# Side-chain substitutions in a minibinder against Burkholderiales thioredoxin

The target is a thioredoxin from Burkholderiales, or one domain of it, with the sequence: MGSLSEVGHAAWRGAAEILQQRLGCGGPGEPALLACFCAAWCYVCADWRPVFETQASAHPELRFVWVDIEDEADWCDALDIENFPTLLLMREGAVVHAGPVLARAATLEALLARVG

The starting design is an 88-residue minibinder: GRYRFELLNPDVELSDEELEEIIRELREILDERSPLKTGRLRYREGGDEIIFFFAVDYDRKVANVAKYRRRRGRLRRQIVYDFKYYEQ

A model of the two together, with the target as the first chain:
Amino acid sequence: MGSLSEVGHAAWRGAAEILQQRLGCGGPGEPALLACFCAAWCYVCADWRPVFETQASAHPELRFVWVDIEDEADWCDALDIENFPTLLLMREGAVVHAGPVLARAATLEALLARVG
Amino acid sequence: GRYRFELLNPDVELSDEELEEIIRELREILDERSPLKTGRLRYREGGDEIIFFFAVDYDRKVANVAKYRRRRGRLRRQIVYDFKYYEQ
């Protein structure tokens, strides 16, 4: 079984709500929230971050957030993260995507096209 | 096996049992190309929980694998393993 559990879905909703409250995004009538979860030891995350930031600059209508799981351990610990990078997408108060992604520009572009 | 693995940071201790579990998980991640896999590699060691996190660079064919220990609610990074993998 490789799919998210119902407990995993609740944890992701909780994480999305924390970010929504902090940043004013992801909820009804707010910019969509796209959060990337990573850690400082992660080589692929280091390479991925400039790609993520480039897309953030290209999409000012969205809110992009970089979350280091060690800095945010208090609430990230409940998440069912196995792989980095892991993305969370929240729109109109709903979690649209939560899970690991390939750390490639094309993958991020494909996910963003689903928002647009 | 479809993959062969080489540990790049030889100074770290890694038990045969942990290596086998890490490699098994890495094989599953590589076979699925990971966006479809959401499970965790974790187990108990005495009163502690051991948790592994994975990050795969599919272009460079390397993987970072970070071992964490949770003791009395505190999560602390223990070791980071760097693997190179080869498709066979």
């Amino acid at each position: 079984m490789g799919s998210l559990s119902e407990v995993g879905h609740a944890a992701w909703r909780g994480a999305a709500e924390i970010l929504q409250q902090r940043l004013g995004c992801g909820g009804p009538g707010e910019p969509a929230l796209l959060a990337c979860f990573c850690a400082a030891w992660c080589y692929v995350c280091a390479d991925w971050r400039p790609v993520f930031e480039t897309q953030a600059s290209a999409h000012p209508e969205l809110r992009f957030v970089w979350v280091d799981i060690e800095d945010e351990a208090d609430w990230c610990d409940a998440l069912d993260i196995e792989n980095f990078p892991t993305l969370l997408l929240m729109r109109e108060g709903a979690v649209v995507h939560a899970g690991p992604v390939l750390a490639r520009a094309a993958t991020l572009e494909a996910l963003l096209a689903r928002v647009g | 096996g479809r993959y062969r693995f080489e540990l790049l940071n030889p100074d770290v201790e890694l038990s045969d049992e942990e290596l086998e579990e890490i490699i098994r998980e890495l094989r599953e991640i590589l076979d699925e190309r990971s966006p479809l896999k959401t499970g965790r590699l974790r187990y108990r060691e005495g009163g502690d929980e051991i948790i592994f996190f994975f990050a795969v660079d599919y272009d460079r064919k390397v993987a970072n694998v970070a071992k964490y220990r949770r003791r009395r609610g505190r999560l602390r990074r223990q070791i980071v393993y760097d693997f190179k993998y080869y498709e066979q």

The site spans target loops bearing Trp41, Glu70 and the stretch from Asp80 to Phe84, together with helical residues including Tyr43, Val44 and Asp47. It thus mixes aromatic and aliphatic surface with acidic side chains, and the binder meets it mainly through β-strands. All structures and changes in binding described here are computational predictions, not experimental observations. Each mutant is made from, and compared with, the best design so far, called the parent.

## 1. R33K

R33K leaves predicted binding essentially unchanged. In a binder loop, Arg33 lies near the like charge of target Arg104, whereas lysine makes no lasting contact. Any repulsion relieved is probably minor, and the starting design remains the parent.

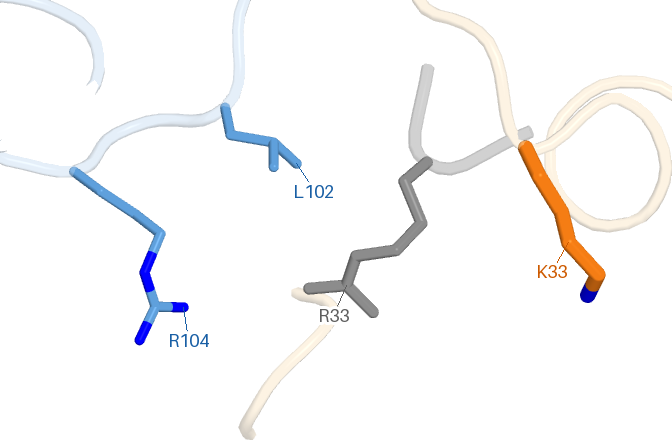
R33K near target Leu102 and Arg104, with the old side chain in gray, the new one in orange and target residues in blue. These views use one predicted model apiece and draw its polar contacts as dashes; only those that persist from model to model count as bonds in the text.

## 2. L36R

L36R brings neither a predicted gain nor a loss and is not kept. The binder's loop residue Leu36 grazes target Gly2, while arginine rests against Met1 and Gly2. Contact with a chain terminus, which is often mobile, may be worth little.

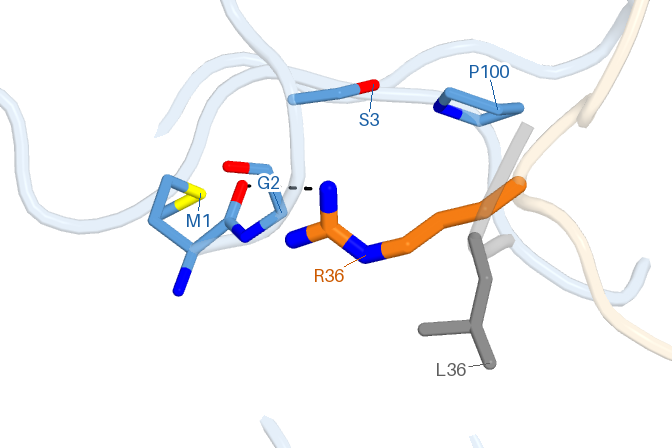
L36R beside target Met1, Gly2, Ser3 and Pro100.

## 3. V56F

V56F produces a large predicted gain and becomes the parent. On binder strand 3, Val56 only brushes target Val44 and Phe84, and phenylalanine brushes Val44 alone. Nearby, binder Ala55 leaves target Phe84, while target Asp47 loses both its like-charged neighbour, binder Asp57, and its salt bridge to binder Arg60. Direct contacts do not explain the gain; the ring may instead alter the binder's own packing.

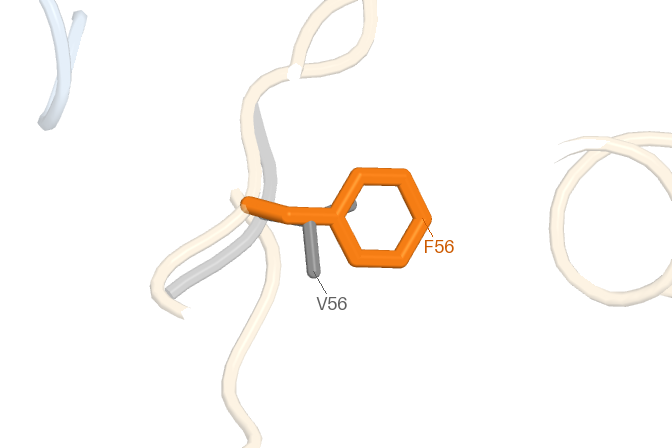
V56F, with the old binder laid onto the new pose and no target residue close enough to be drawn.

## 4. Y68V/R74H

With Y68V/R74H there is a large predicted loss. Tyr68, on binder strand 4, lies against target Trp41 and Glu70 and hydrogen-bonds to both. Valine retains only the packing with Trp41, and the salt bridge from binder Arg77 to Glu70 also disappears. Binder position 74, on strand 5, has no stable contact with either side chain. Removing the tyrosine is therefore the likelier cause, although the pair does not isolate it.

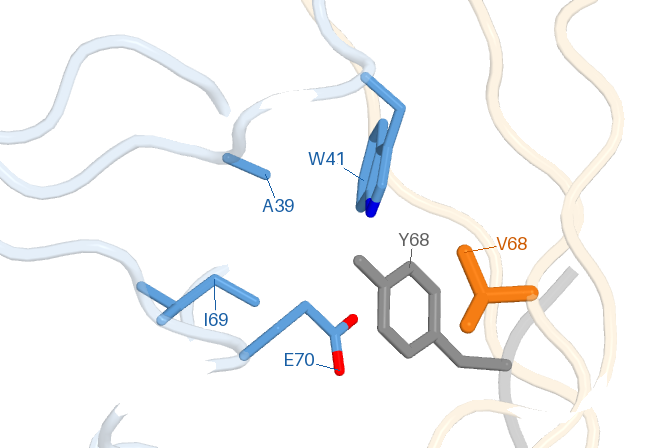
Y68V among target Ala39, Trp41, Ile69 and Glu70.

## 5. R77A

R77A causes a large predicted loss. From binder strand 5, Arg77 lies against target Trp41 and forms a salt bridge with Glu70, which alanine scarcely reaches. New contacts elsewhere, from binder Arg40 and Arg42 to target Glu82 and from binder Ala55 to target Val44, apparently cannot replace the arginine's reach and charge.

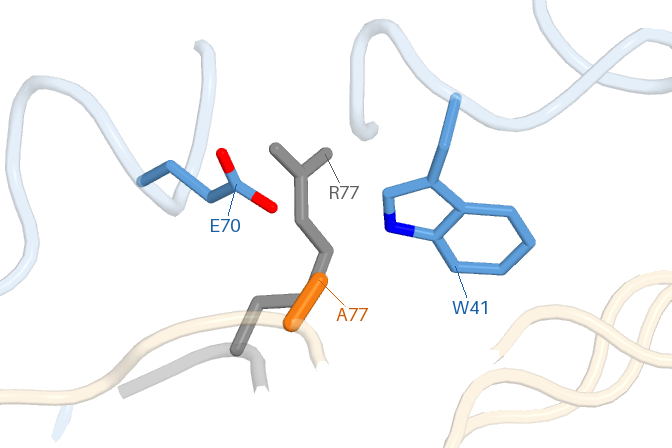
R77A with target Trp41 and Glu70.

## 6. A66W

A large predicted loss follows A66W. Both alanine and tryptophan contact target Trp41 from binder strand 4, but the pose shifts and binder Asn64 and Val80 lose their packing against that ring. Binder Lys37 and Thr38 find new partners in target Val44, Asn83 and Phe84. The small alanine probably leaves room for Trp41 to settle among several side chains, an arrangement that a second indole disrupts.

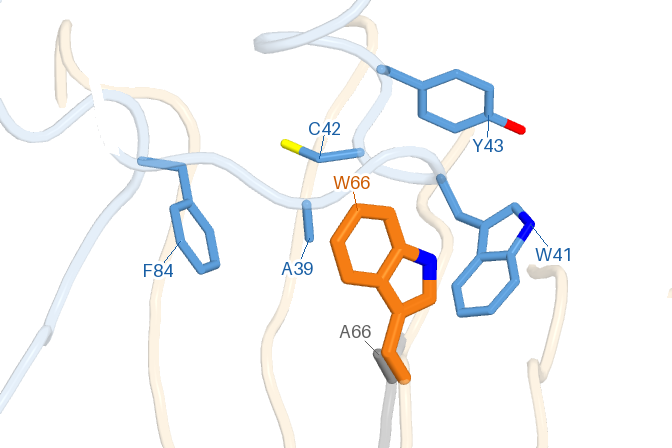
A66W with target Ala39, Trp41, Cys42, Tyr43 and Phe84.

## 7. A55V/V80F

A55V/V80F is predicted to be neutral. On binder strand 3, valine keeps the contacts of Ala55 with target Trp41 and Cys42 and adds Val44 and Phe84. On strand 5, Phe80 meets target Trp41 as Val80 does. The pose shifts, bringing binder Leu36 onto target Val101 and returning binder Asp57 and Arg60 to target Asp47. The broader contact yields no net benefit, and the V56F parent stands.

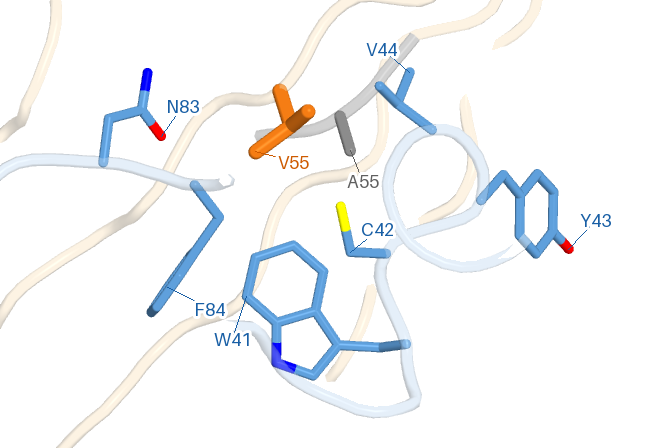
A55V with target Trp41, Cys42, Val44 and Phe84 among the surrounding residues.

## 8. R77K

R77K gives a predicted loss. Lysine preserves the positive charge of binder Arg77 and its packing against target Trp41, but here forms no salt bridge with Glu70. Charge alone seems insufficient, perhaps because the broad guanidinium group offers better geometry than an amine.

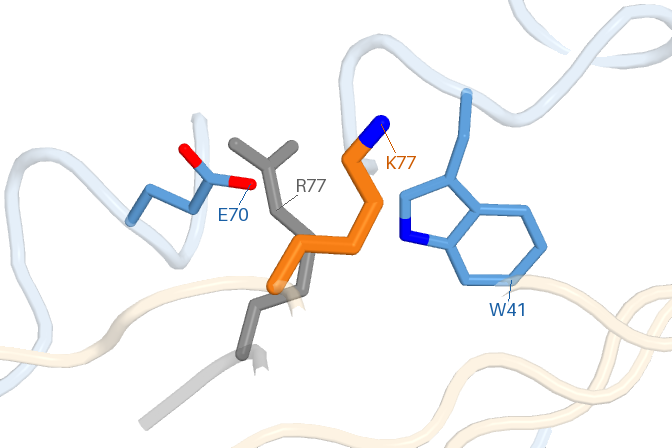
R77K beside target Trp41 and Glu70.

## 9. N64T

Predicted binding holds about level with N64T, which is not carried forward. Asn64, on binder strand 4, touches target Trp41 and Tyr43, whereas threonine touches only Trp41. The Tyr43 contact from this position appears dispensable.

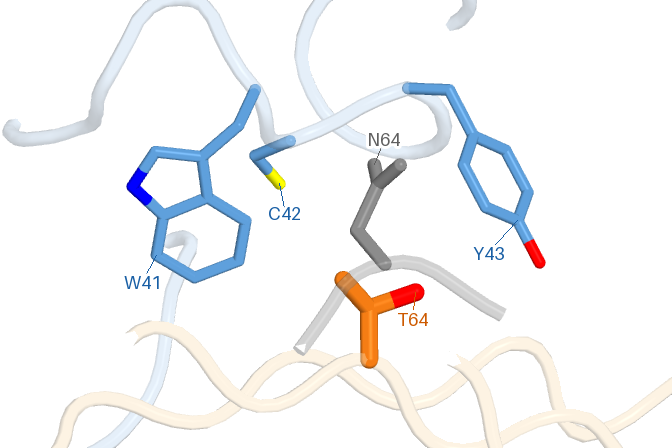
N64T beside target Trp41, Cys42 and Tyr43.

## 10. T38H/A66K

T38H/A66K incurs a large predicted loss. In the parent, Thr38 on strand 2 has no persistent target contact and Ala66 sits against target Trp41. The mutant cannot be placed reliably on the target, so its contacts are unknown. Crowding of Trp41 by lysine would agree with A66W, but the histidine may also contribute.

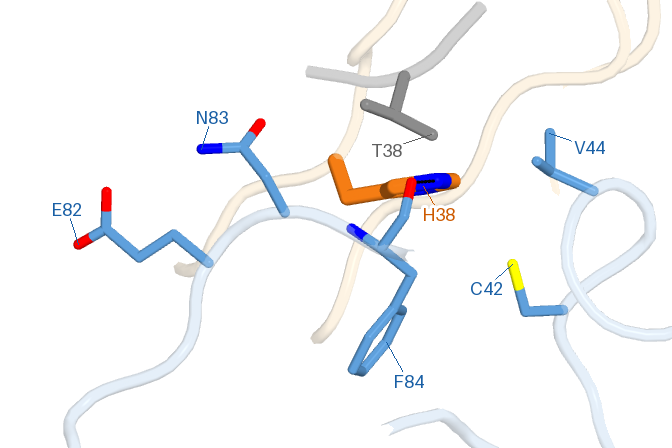
T38H with target Cys42, Val44, Glu82, Asn83 and Phe84.

## 11. L75F

For L75F the predicted loss is large. Leu75, on binder strand 5, makes no consistent contact with the target, while phenylalanine reaches target Ala73. This added contact does not account for the result, which might reflect poor accommodation of the ring within the binder.

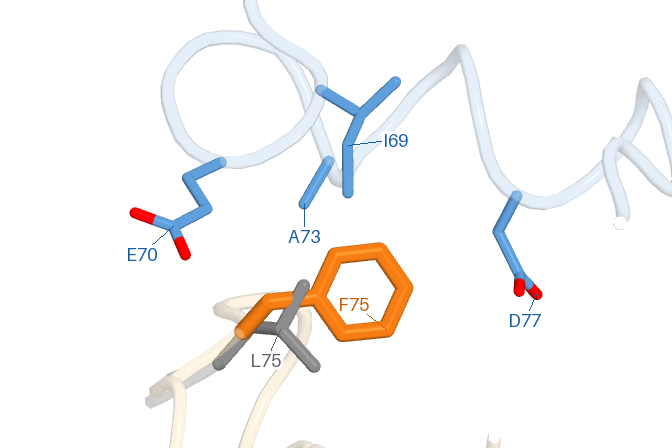
L75F near target Ile69, Glu70, Ala73 and Asp77, with the old binder laid onto the new pose.

## 12. T38S

T38S makes no appreciable difference to predicted binding, and the parent is retained. Serine on binder strand 2 skims target Asp80 and Glu82, where threonine has no regular partner. The methyl group seems expendable when the hydroxyl remains.

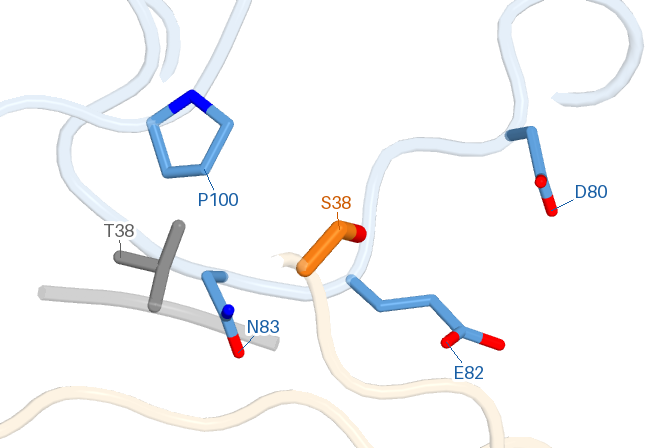
T38S near target Asp80, Glu82, Asn83 and Pro100, with the old binder superposed on the new pose.

## 13. T38V

T38V leads to a large predicted loss. Unlike threonine, valine packs against target Glu82, and binder Asp57 and Arg60 again approach target Asp47. Valine has threonine's shape without its hydroxyl, so the contrast with serine suggests that the hydroxyl matters. The parent shows no steady hydrogen bond from it to the target, however, leaving the mechanism uncertain.

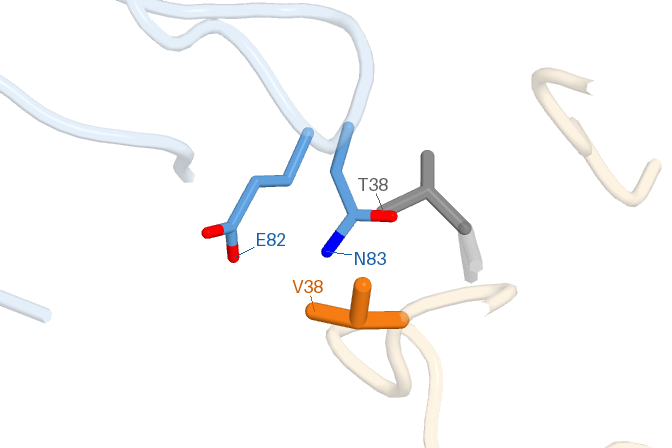
T38V near target Glu82 and Asn83, with the old binder superposed on the new pose.

## 14. A55D

A55D yields a predicted gain and joins V56F in the parent. On binder strand 3, aspartate keeps alanine's packing with target Trp41 and Cys42, extends it to Tyr43, and hydrogen-bonds to the backbone of Tyr43 and Val44. These residues begin a helix, where free amide groups suit a carboxylate, so helix capping is a plausible explanation.

The pose also shifts: binder Lys37 meets target Val44, and binder Thr38 makes a backbone hydrogen bond to target Asn83. The gain comes despite binder Asp57 again lying near target Asp47.

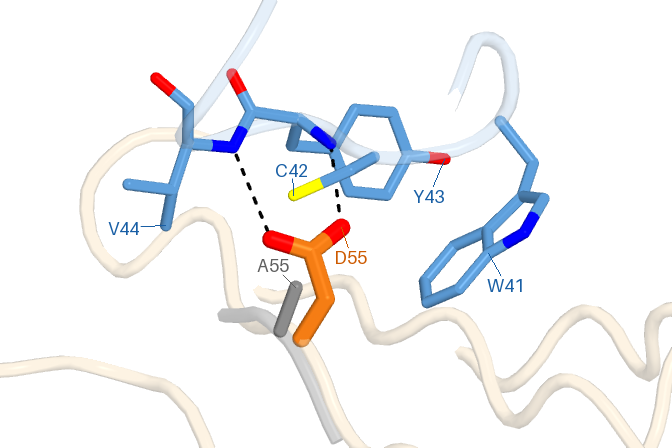
A55D with target Trp41, Cys42, Tyr43 and Val44.

## 15. R77H

R77H results in a large predicted loss. In this parent, binder Arg77 both lies against target Glu70 and forms a salt bridge with it. Histidine, shorter and mostly uncharged, keeps only the packing, and binder Asn64 comes away from target Trp41. As with alanine and lysine, the result suggests a need for arginine's particular combination of length, shape and charge.

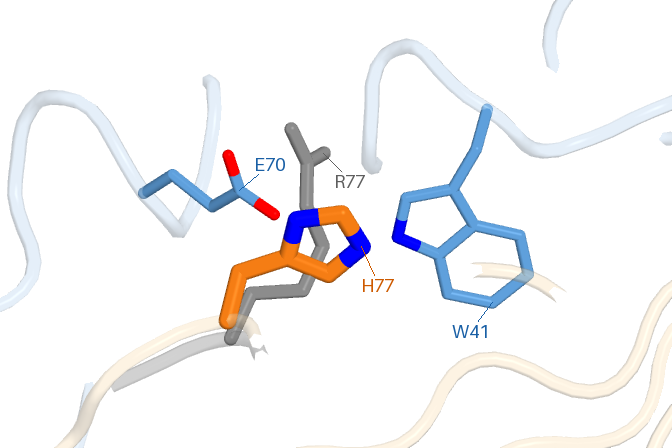
R77H beside target Trp41 and Glu70.

## 16. K37R/R40L

A predicted gain accompanies K37R/R40L, and both substitutions pass into the parent. In the binder loop, Arg37 keeps lysine's contact with target Val44 and adds a salt bridge to Asp47. On strand 2, Leu40 still rests on target Glu82 but gives up arginine's salt bridge to Asp80 and its hydrogen bonds to the backbone of Asp80 and Ile81.

Target Glu82 acquires a salt bridge from binder Arg42 and packing from binder Phe53, while target Asn83 loses its packing with binder Leu36 and its backbone bond from Thr38. The redistributed charges may suit the acidic surface better, but neither substitution can be credited alone.

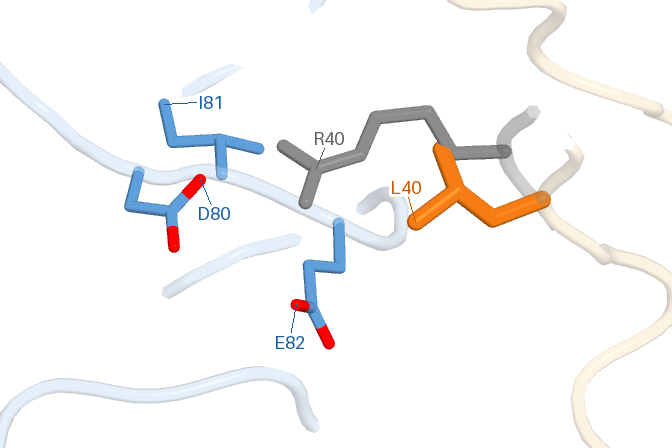
R40L beside target Asp80, Ile81 and Glu82.

## 17. G39Q/R77K

G39Q/R77K shows a predicted loss. On binder strand 2, Gly39 lightly touches target Glu82 and Asn83, and glutamine only Asn83. Binder Lys77 here retains both the packing and the salt bridge with target Glu70, and binder Arg70 gains a bridge to target Asp80. The contacts offer no clear cause. The earlier loss with R77K alone makes lysine a suspect, though replacing glycine could also strain the strand.

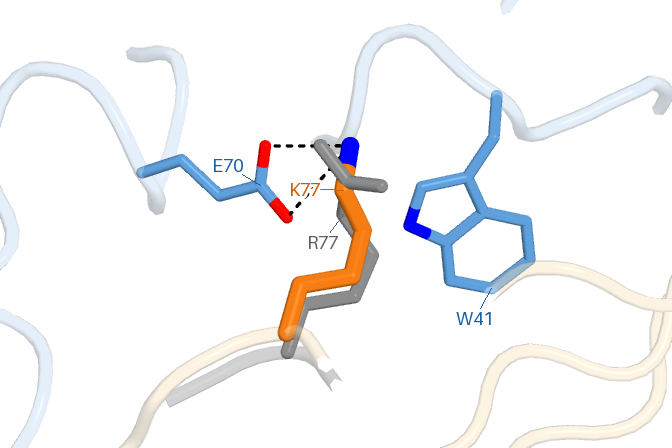
R77K with target Trp41 and Glu70.

## 18. D55E/Y68F

The outcome of D55E/Y68F is a large predicted loss. Binder Glu55 preserves the hydrogen bonds to the backbone of target Tyr43 and Val44, but trades packing with Trp41 for Val44. Binder Phe68 still touches target Trp41, yet lacks tyrosine's hydrogen bonds and its contact with Glu70. The pose shifts, rearranging contacts at binder Leu36 and Thr38 and breaking the salt bridges from binder Arg37 and Arg42 to target Asp47 and Glu82. A need for the tyrosine hydroxyl would agree with Y68V/R74H, although the longer acid may share responsibility.

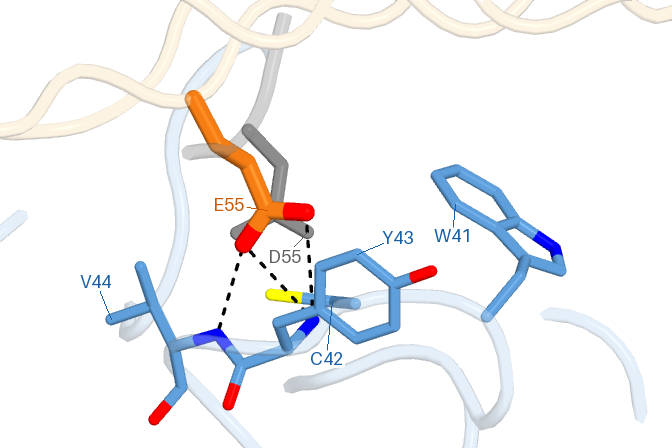
D55E with target Trp41, Cys42, Tyr43 and Val44.

## The resulting design and the preferences of the site

The best design carries K37R/R40L/A55D/V56F and shows a large predicted gain over the start, with a confidently modelled interface. Its sequence is: GRYRFELLNPDVELSDEELEEIIRELREILDERSPLRTGLLRYREGGDEIIFFFDFDYDRKVANVAKYRRRRGRLRRQIVYDFKYYEQ

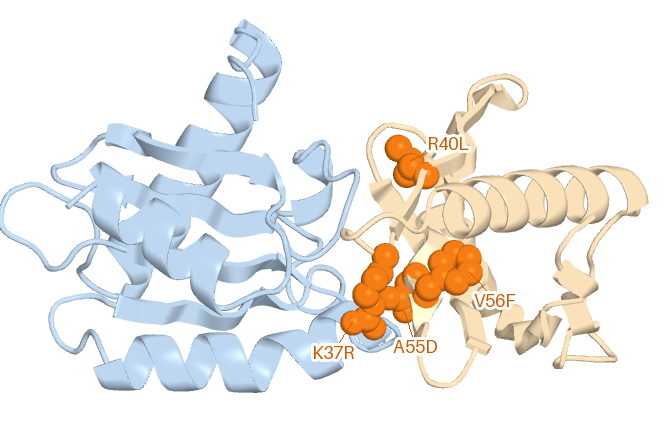
The final complex, with the target in pale blue, the binder in pale orange and side chains that differ from the start as orange spheres.

The predictions favor a binder that surrounds target Trp41 without crowding it. Binder Phe53, Asp55, Asn64, Ala66, Tyr68 and Val80 supply that surface, and position 66 appears best kept small. Beside it, target Glu70 is best served by arginine at binder position 77, ahead of alanine, lysine or histidine, and probably by tyrosine at 68, although that evidence comes only from double mutants.

At the target helix beginning with Tyr43 and Val44, the predictions favor aspartate at binder position 55 to accept backbone hydrogen bonds. They also strongly favor phenylalanine at 56, for reasons its contacts leave open. Binder Arg37 and Leu40 are favored as a pair, facing target Asp47 and Glu82 respectively, with a small hydroxyl-bearing residue at 38.

The changes to avoid are bulk at binder position 66, valine at 38, phenylalanine at 75, and replacement of Tyr68 or Arg77. Extra contact alone is a poor guide at this site, since several mutants add packing with no predicted gain.